Reshaping a nanobody against an archaeal amidotransferase domain

The surface this nanobody covers runs from an extended loop, with a phenylalanine at its center, onto neighboring helices that mix aliphatic and charged side chains. It belongs to an Asn/Gln amidotransferase domain-containing protein from a Candidatus Lokiarchaeota archaeon. All structures and binding outcomes here are computed predictions, and none is measured.

Target sequence: MITKSDKPTFSIEQIKKTLKIEKISEQELKNIIEDIVNKNIELVKEKEMRAMGPLMGEVMQEVRGKIDGKLVSNELKIILQKKLKELK

Starting nanobody: QVQLQESGGGLVQAGGSLRLSCTTSGLTYRIKIVSWFRQAPGEEREFVGAIIRLSGATDYADSVKGRFTISRDNAKNTFYLQMNSLKTEDTAVYYCAAVVRLPGGSRVEPDYWGQGTQVTVSS

Here is the predicted structure of the unmutated complex.
């Protein structure tokens, strides 16, 4: 008799507290934003600065609770402006 | 989305050491935990150890505690499994795997897997 295959899992109980309090640096934020902008380069080309809203949404999915949101919006704006100059 | 590739497997005598590497690429900022599993012939994949990508905190299966150490490079894109005092029982295909989504409970299933690298420990 064949049972449902079990997918490999592991316990995070011993490292769980560290995961919950984890924060990111400003440099890690910049790297994340650059990767997200590059992943969405067609949106950036099409919408230019109007891409801020969709991009902010995607960035916050990754960094919410790990860094100040005002810093996130400021860094995204800077990086998006820089990318748009490079695309000329 | 995320790709993992193991390297460093091979043949080693019991009592010896071997270091495996796990190179991650793609959307690596999504990785929360890198874990190592192994699978001996005819057995299920078994947990070996894990490291939190950003903090470097680790945990290990009892069978390897004190013998295996997980670490990472400065960029946190390559992860290592240092295996010391190897035993014939450590013979297996070793896999690295990445967790990008954390469930609410205390057990997690890795989201992405490498292809595996063979480690053979001879007596």
């Amino acid at each position: 008799m064949i049972t449902k295959s079990d997918k490999p899992t592991f316990s995070i109980e011993q490292i769980k507290k560290t995961l919950k309090i984890e924060k990111i640096s400003e440099q890690e934020l910049k790297n994340i934003i650059e990767d997200i902008v590059n992943k969405n380069i067609e949106l950036v080309k099409e919408k230019e600065m109007r891409a801020m809203g969709p991009l902010m949404g995607e960035v916050m999915q990754e960094v919410r609770g790990k860094i100040d949101g005002k810093l996130v919006s400021n860094e995204l704006k800077i990086i998006l402006q820089k990318k748009l100059k490079e695309l000329k | 989305q995320v790709q993992l590739q193991e390297s460093g497997g091979g043949l080693v005598q019991a009592g010896g050491s071997l270091r495996l590497s796990c190179t991650t690429s793609g959307l690596t900022y999504r990785i929360k935990i890198v874990s190592w599993f192994r699978q001996a012939p005819g057995e299920e994949r078994e947990f070996v150890g894990a490291i939190i990508r950003l903090s470097g905190a680790t945990d290990y299966a009892d069978s390897v505690k004190g013998r295996f150490t997980i670490s990472r490079d400065n960029a946190k894109n390559t992860f290592y499994l240092q295996m010391n005092s190897l035993k014939t029982e450590d013979t297996a295909v070793y896999y690295c795997a990445a967790v990008v989504r954390l469930p609410g409970g205390s057990r997690v299933e890795p989201d992405y897997w490498g292809q595996g690298t063979q480690v053979t420990v001879s007596s």

Numbering is sequential along each chain, with no antibody scheme. Each step makes swaps in the current lead, the best nanobody so far. Because swaps come in pairs, their separate effects are uncertain.

The first step combines G105H and P110E, and the modelled interface deteriorates sharply. In CDR3, G105 only grazes target I12 and K16, while P110 rests against target F10. The variant has no reliable pose, but a charge beside that aromatic ring and altered loop geometry are both plausible causes.

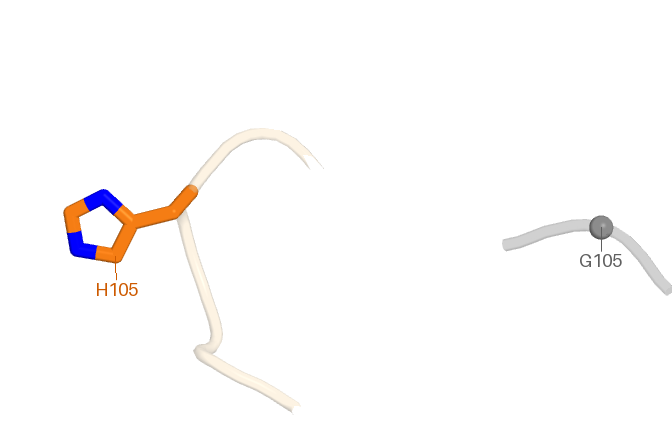
G105H on the earlier pose, with the old residue gray and the new orange; target residues, blue elsewhere, are too distant to draw. Here and below, any dashes link polar atoms that lie close in one sampled model; the text follows the consensus of the predictions, so the two can differ.

Y29N with G105Q is predicted to be highly deleterious. Y29 in CDR1 lies across target I32, D35, I36 and E62, a helical patch that the small, polar asparagine probably cannot cover. The variant cannot be placed with confidence, and losing the glycine may also contribute.

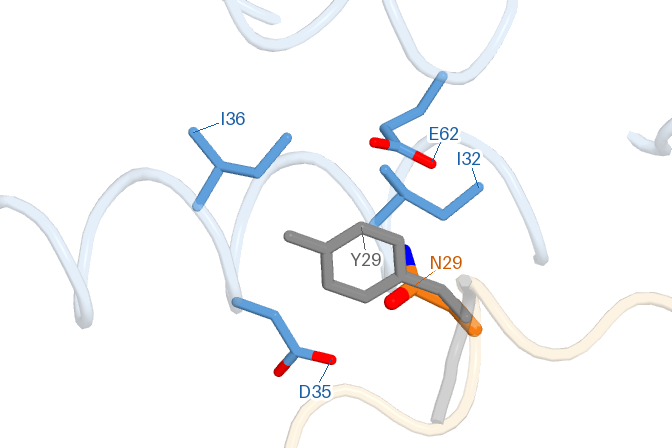
Y29N on the earlier pose, with target I32, D35, I36 and E62.

L102I with S106D is predicted to boost binding. In CDR3, D106 keeps the backbone hydrogen bond to target I12 and adds a salt bridge to target K16, despite the like charge of target E13 nearby. The backbones of binder G104 and G105 also bond to that lysine, while I102 loosens contact with target L19. The network around the lysine is the likelier source of the gain, and both swaps enter the current lead.

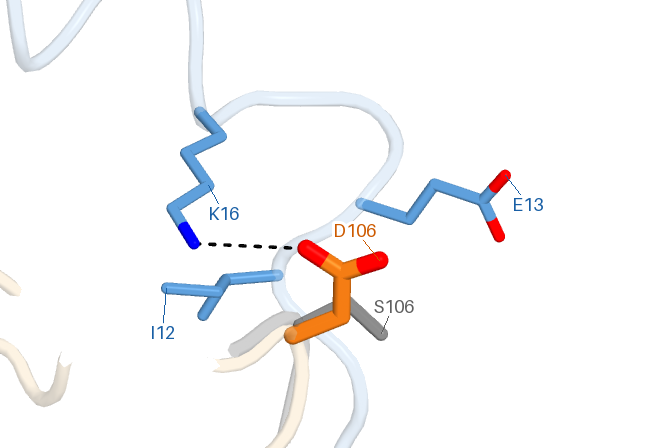
S106D with target I12, E13 and K16.

D59N with R107M is far inferior by the score. Binder residue 59 touches target Q14 either way. M107 still lies along target T9 and F10 and reaches S11, but loses arginine's hydrogen bonds to the threonine, suggesting that packing alone is insufficient here.

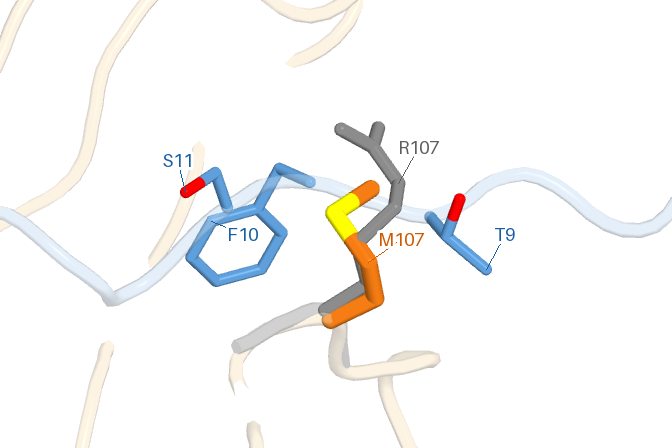
R107M with target T9, F10 and S11.

Next come R30H and S35I, predicted to be very harmful. In CDR1, R30 only brushes target E62, whereas S35 sits against target F10. No dependable pose emerges, though a branched isoleucine could crowd the phenylalanine's pocket.

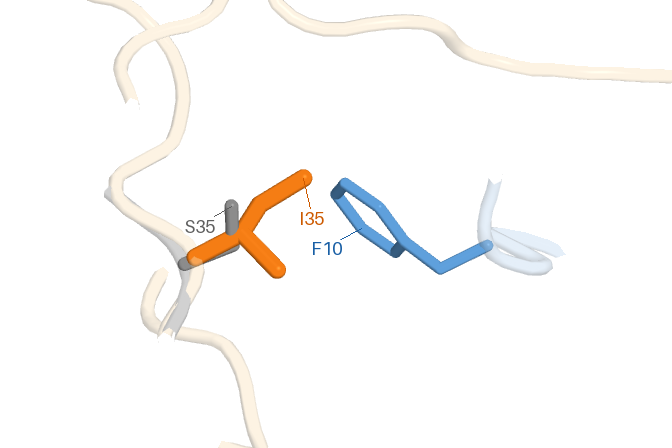
S35I on the earlier pose, with target F10.

With G105E and D106Y, the modelled interface deteriorates greatly. Both original residues engage target K16. The new arrangement is uncertain, but tyrosine cannot form the salt bridge, and glutamate may disturb the turn that glycine allows.

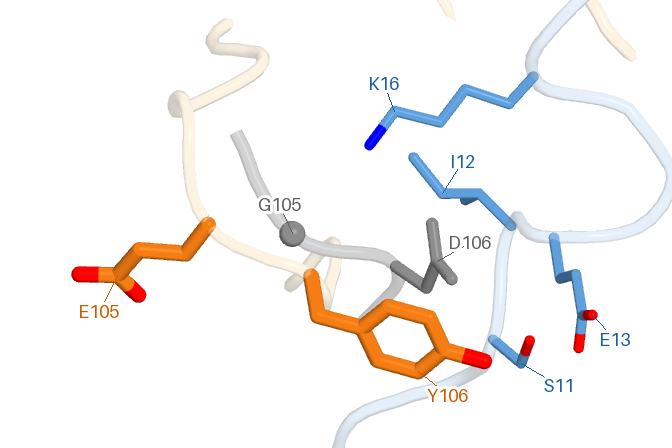
D106Y and G105E on the earlier pose, with target S11, I12, E13 and K16.

L54D plus G105A is predicted to diminish binding severely. L54 in CDR2 leans on target E22, where aspartate would bring like charges together. Even alanine might also strain the binder's turn beside target K16. Without a trustworthy pose, both remain inferences.

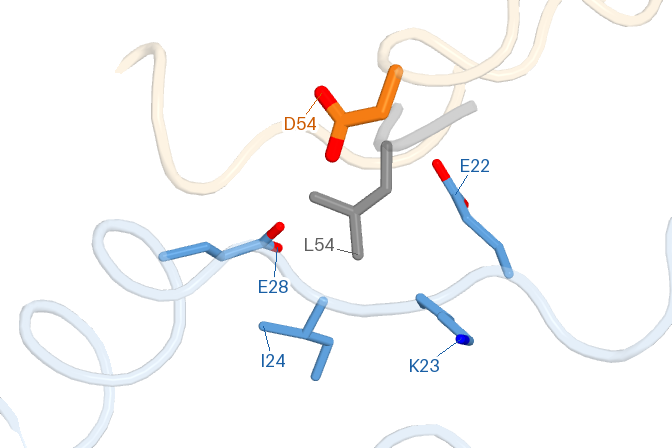
L54D with target E22, K23, I24 and E28.

A57Q with G104E is predicted to be roughly neutral. Q57 in CDR2 gains hydrogen bonds to target T18 and the Q14 backbone, and binder E104 preserves the backbone bond to target K16. A salt bridge from binder K76 to target E28 disappears, perhaps offsetting the gains. Neither swap is kept.

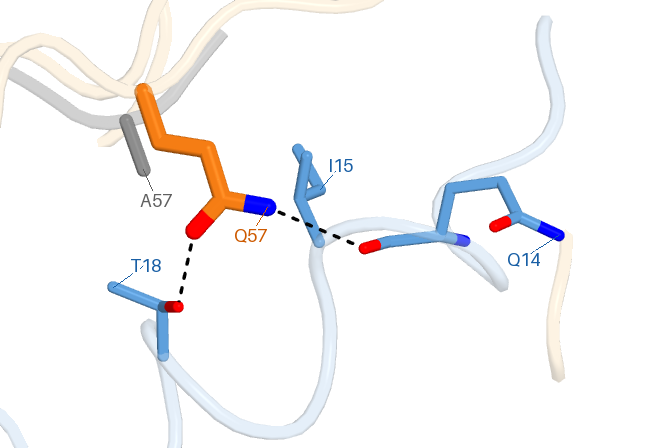
A57Q with target Q14, I15 and T18.

Pairing Y29I with R107T gives a design far inferior by the score. Isoleucine lacks the broad ring that spans the target's helical patch, and threonine may be too short to reach target T9 as arginine does. The pose is too uncertain to confirm either idea.

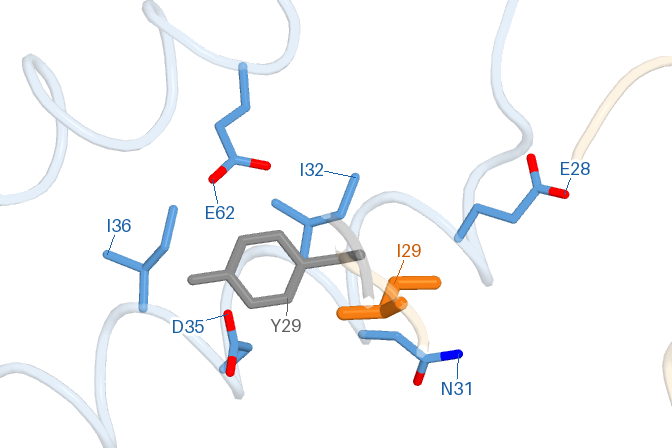
Y29I with target I32, D35, I36 and E62 among its neighbors.

I52L with R107E is predicted to be harmless, though without clear benefit. L52 in CDR2 covers the same target residues, I15, T18 and L19. E107 loses the bond to the backbone of target T9 but still hydrogen-bonds to its side chain, as methionine could not. That bond may matter more than positive charge. The current lead stands.

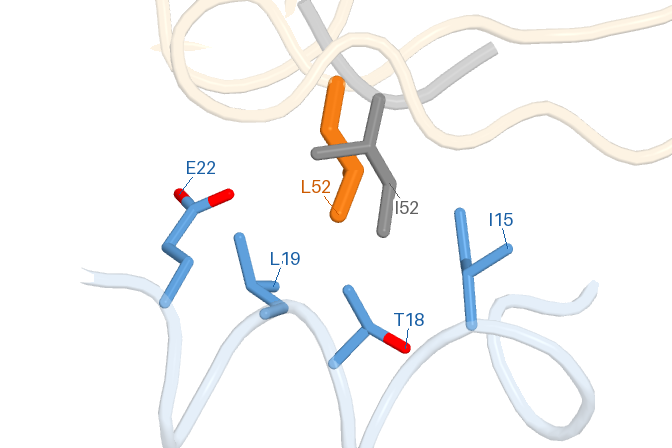
I52L with target I15, T18, L19 and E22.

G104E returns alongside V108I, and the pair is predicted to be strongly deleterious. Binder V108 pairs its backbone with target F10 and nestles against F10 and I12. Since G104E was tolerated earlier, suspicion falls on isoleucine's extra bulk, although no reliable pose shows a clash.

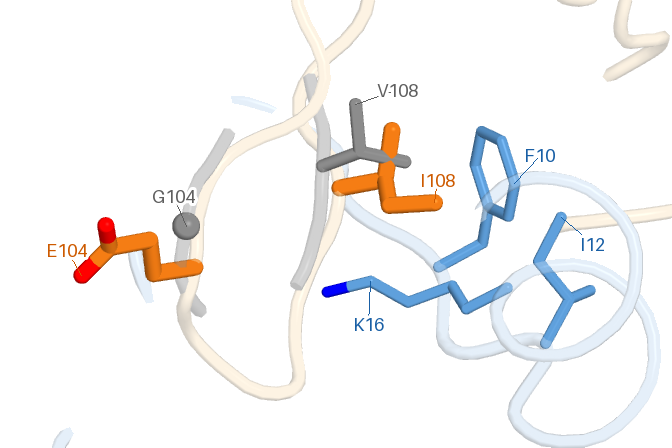
V108I and G104E with target F10, I12 and K16.

After I52V and E109T, the modelled interface deteriorates markedly. V52 retains target I15 and L19 but loses T18. T109 still touches target K7, without a negative charge to complement it. Farther away, CDR1 loses contacts with target I36, K39 and E62, so the whole binder may have shifted.

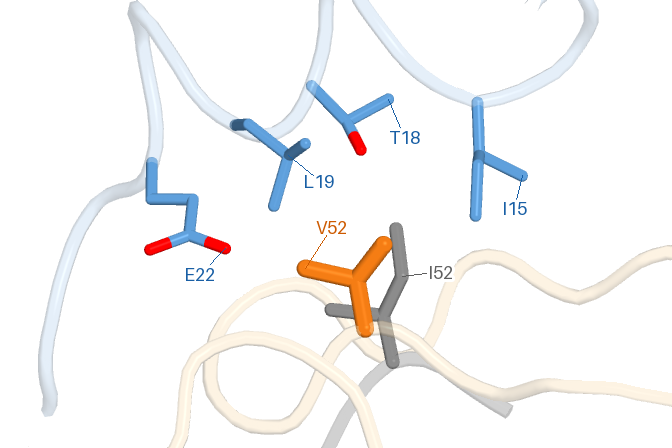
I52V with target I15, T18, L19 and E22.

I33W with L54R is predicted to diminish binding greatly. I33 in CDR1 fits among target F10, I15 and L19, where tryptophan is probably too large. The variant has no convincing placement, leaving arginine's effect near target E22 unknown.

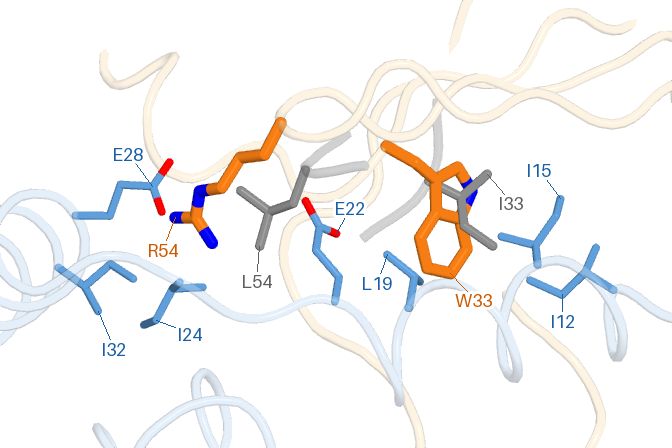
L54R and I33W with target I15, L19, E22, I24 and E28 among their neighbors.

L54W with S55A is predicted to be beneficial. Where leucine meets only target E22, W54 also reaches target I24, E28 and I32, and binder A55 makes a backbone hydrogen bond to target E22. The broad indole plausibly buries surface that leucine leaves open. Both swaps join the current lead.

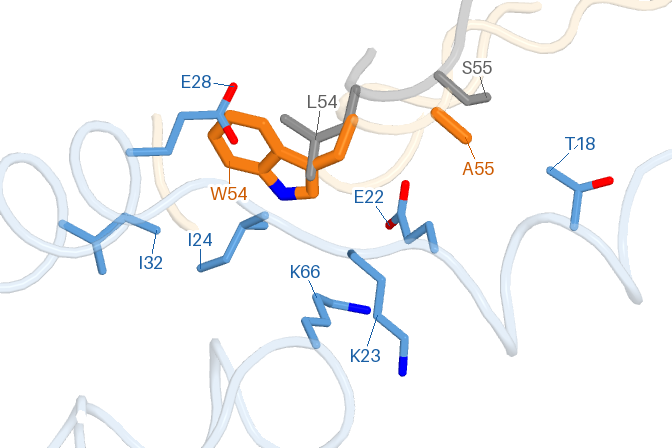
L54W and S55A with target E22, I24, E28 and I32 among their neighbors.

R107L with E109P is predicted to be very harmful. Leucine cannot reproduce arginine's hydrogen bonds to target T9, and proline removes the charge beside target K7 while constraining CDR3. These are chemical expectations, as the variant's pose is unresolved.

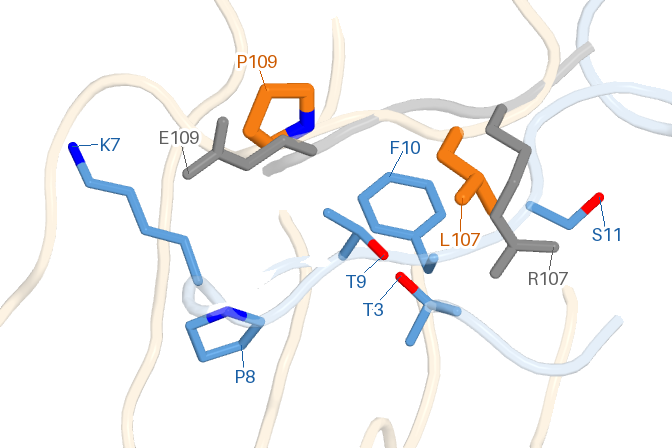
R107L and E109P with target K7, P8, T9 and F10 among their neighbors.

With I33V and I52V, the modelled interface improves. V33 touches target I15 as well as F10 and L19, while V52 keeps target I15, T18 and L19. The contacts change too little to explain the gain, though smaller side chains may seat more comfortably. Both swaps are kept, and the earlier setback with I52V now seems to reflect E109T or the different surroundings.

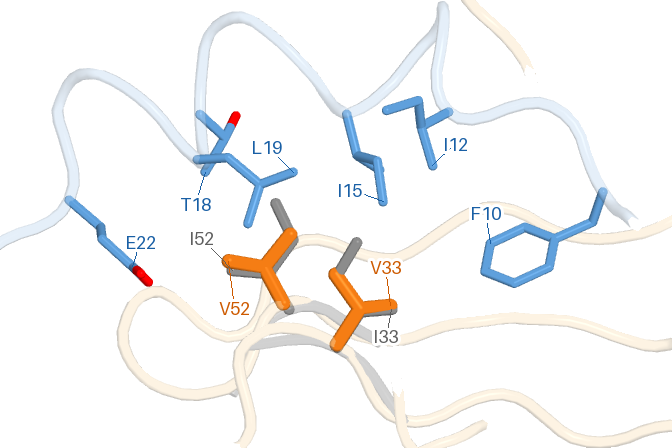
I52V and I33V with target F10, I15, T18 and L19 among their neighbors.

The best design carries I33V, I52V, L54W, S55A, L102I and S106D, and is far superior to the start by the score, with a confidently predicted interface.

Final nanobody: QVQLQESGGGLVQAGGSLRLSCTTSGLTYRIKVVSWFRQAPGEEREFVGAIVRWAGATDYADSVKGRFTISRDNAKNTFYLQMNSLKTEDTAVYYCAAVVRIPGGDRVEPDYWGQGTQVTVSS

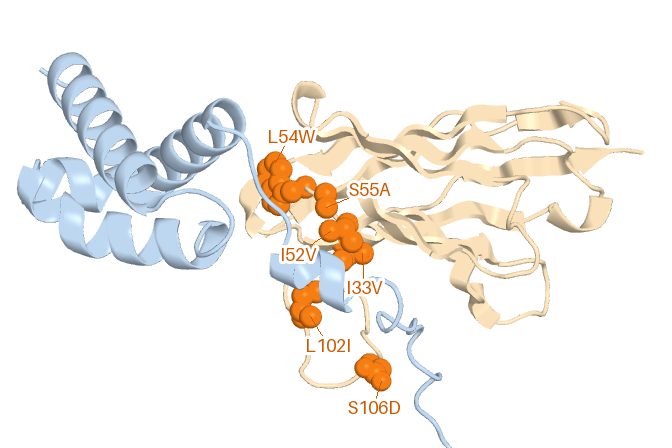
The whole final complex, with the target pale blue, the binder pale orange and changed side chains as orange spheres.

The predictions favor a binder that encloses target F10 with V33, S35, F37, F47, A50, V99, V108 and P110. Compact aliphatic side chains at binder positions 33 and 52 suit target I15 and L19, while broad aromatics at 29 and 54 cover the region around target I32. In CDR3, they favor glycine at 105, aspartate at 106 facing target K16, a hydrogen-bonding partner for target T9 at 107, and probably glutamate at 109, with the backbone bonds to target F10 and I12 intact. Within the limits of paired swaps, they argue against adding bulk or charge around the phenylalanine, shrinking binder Y29 or replacing binder G105.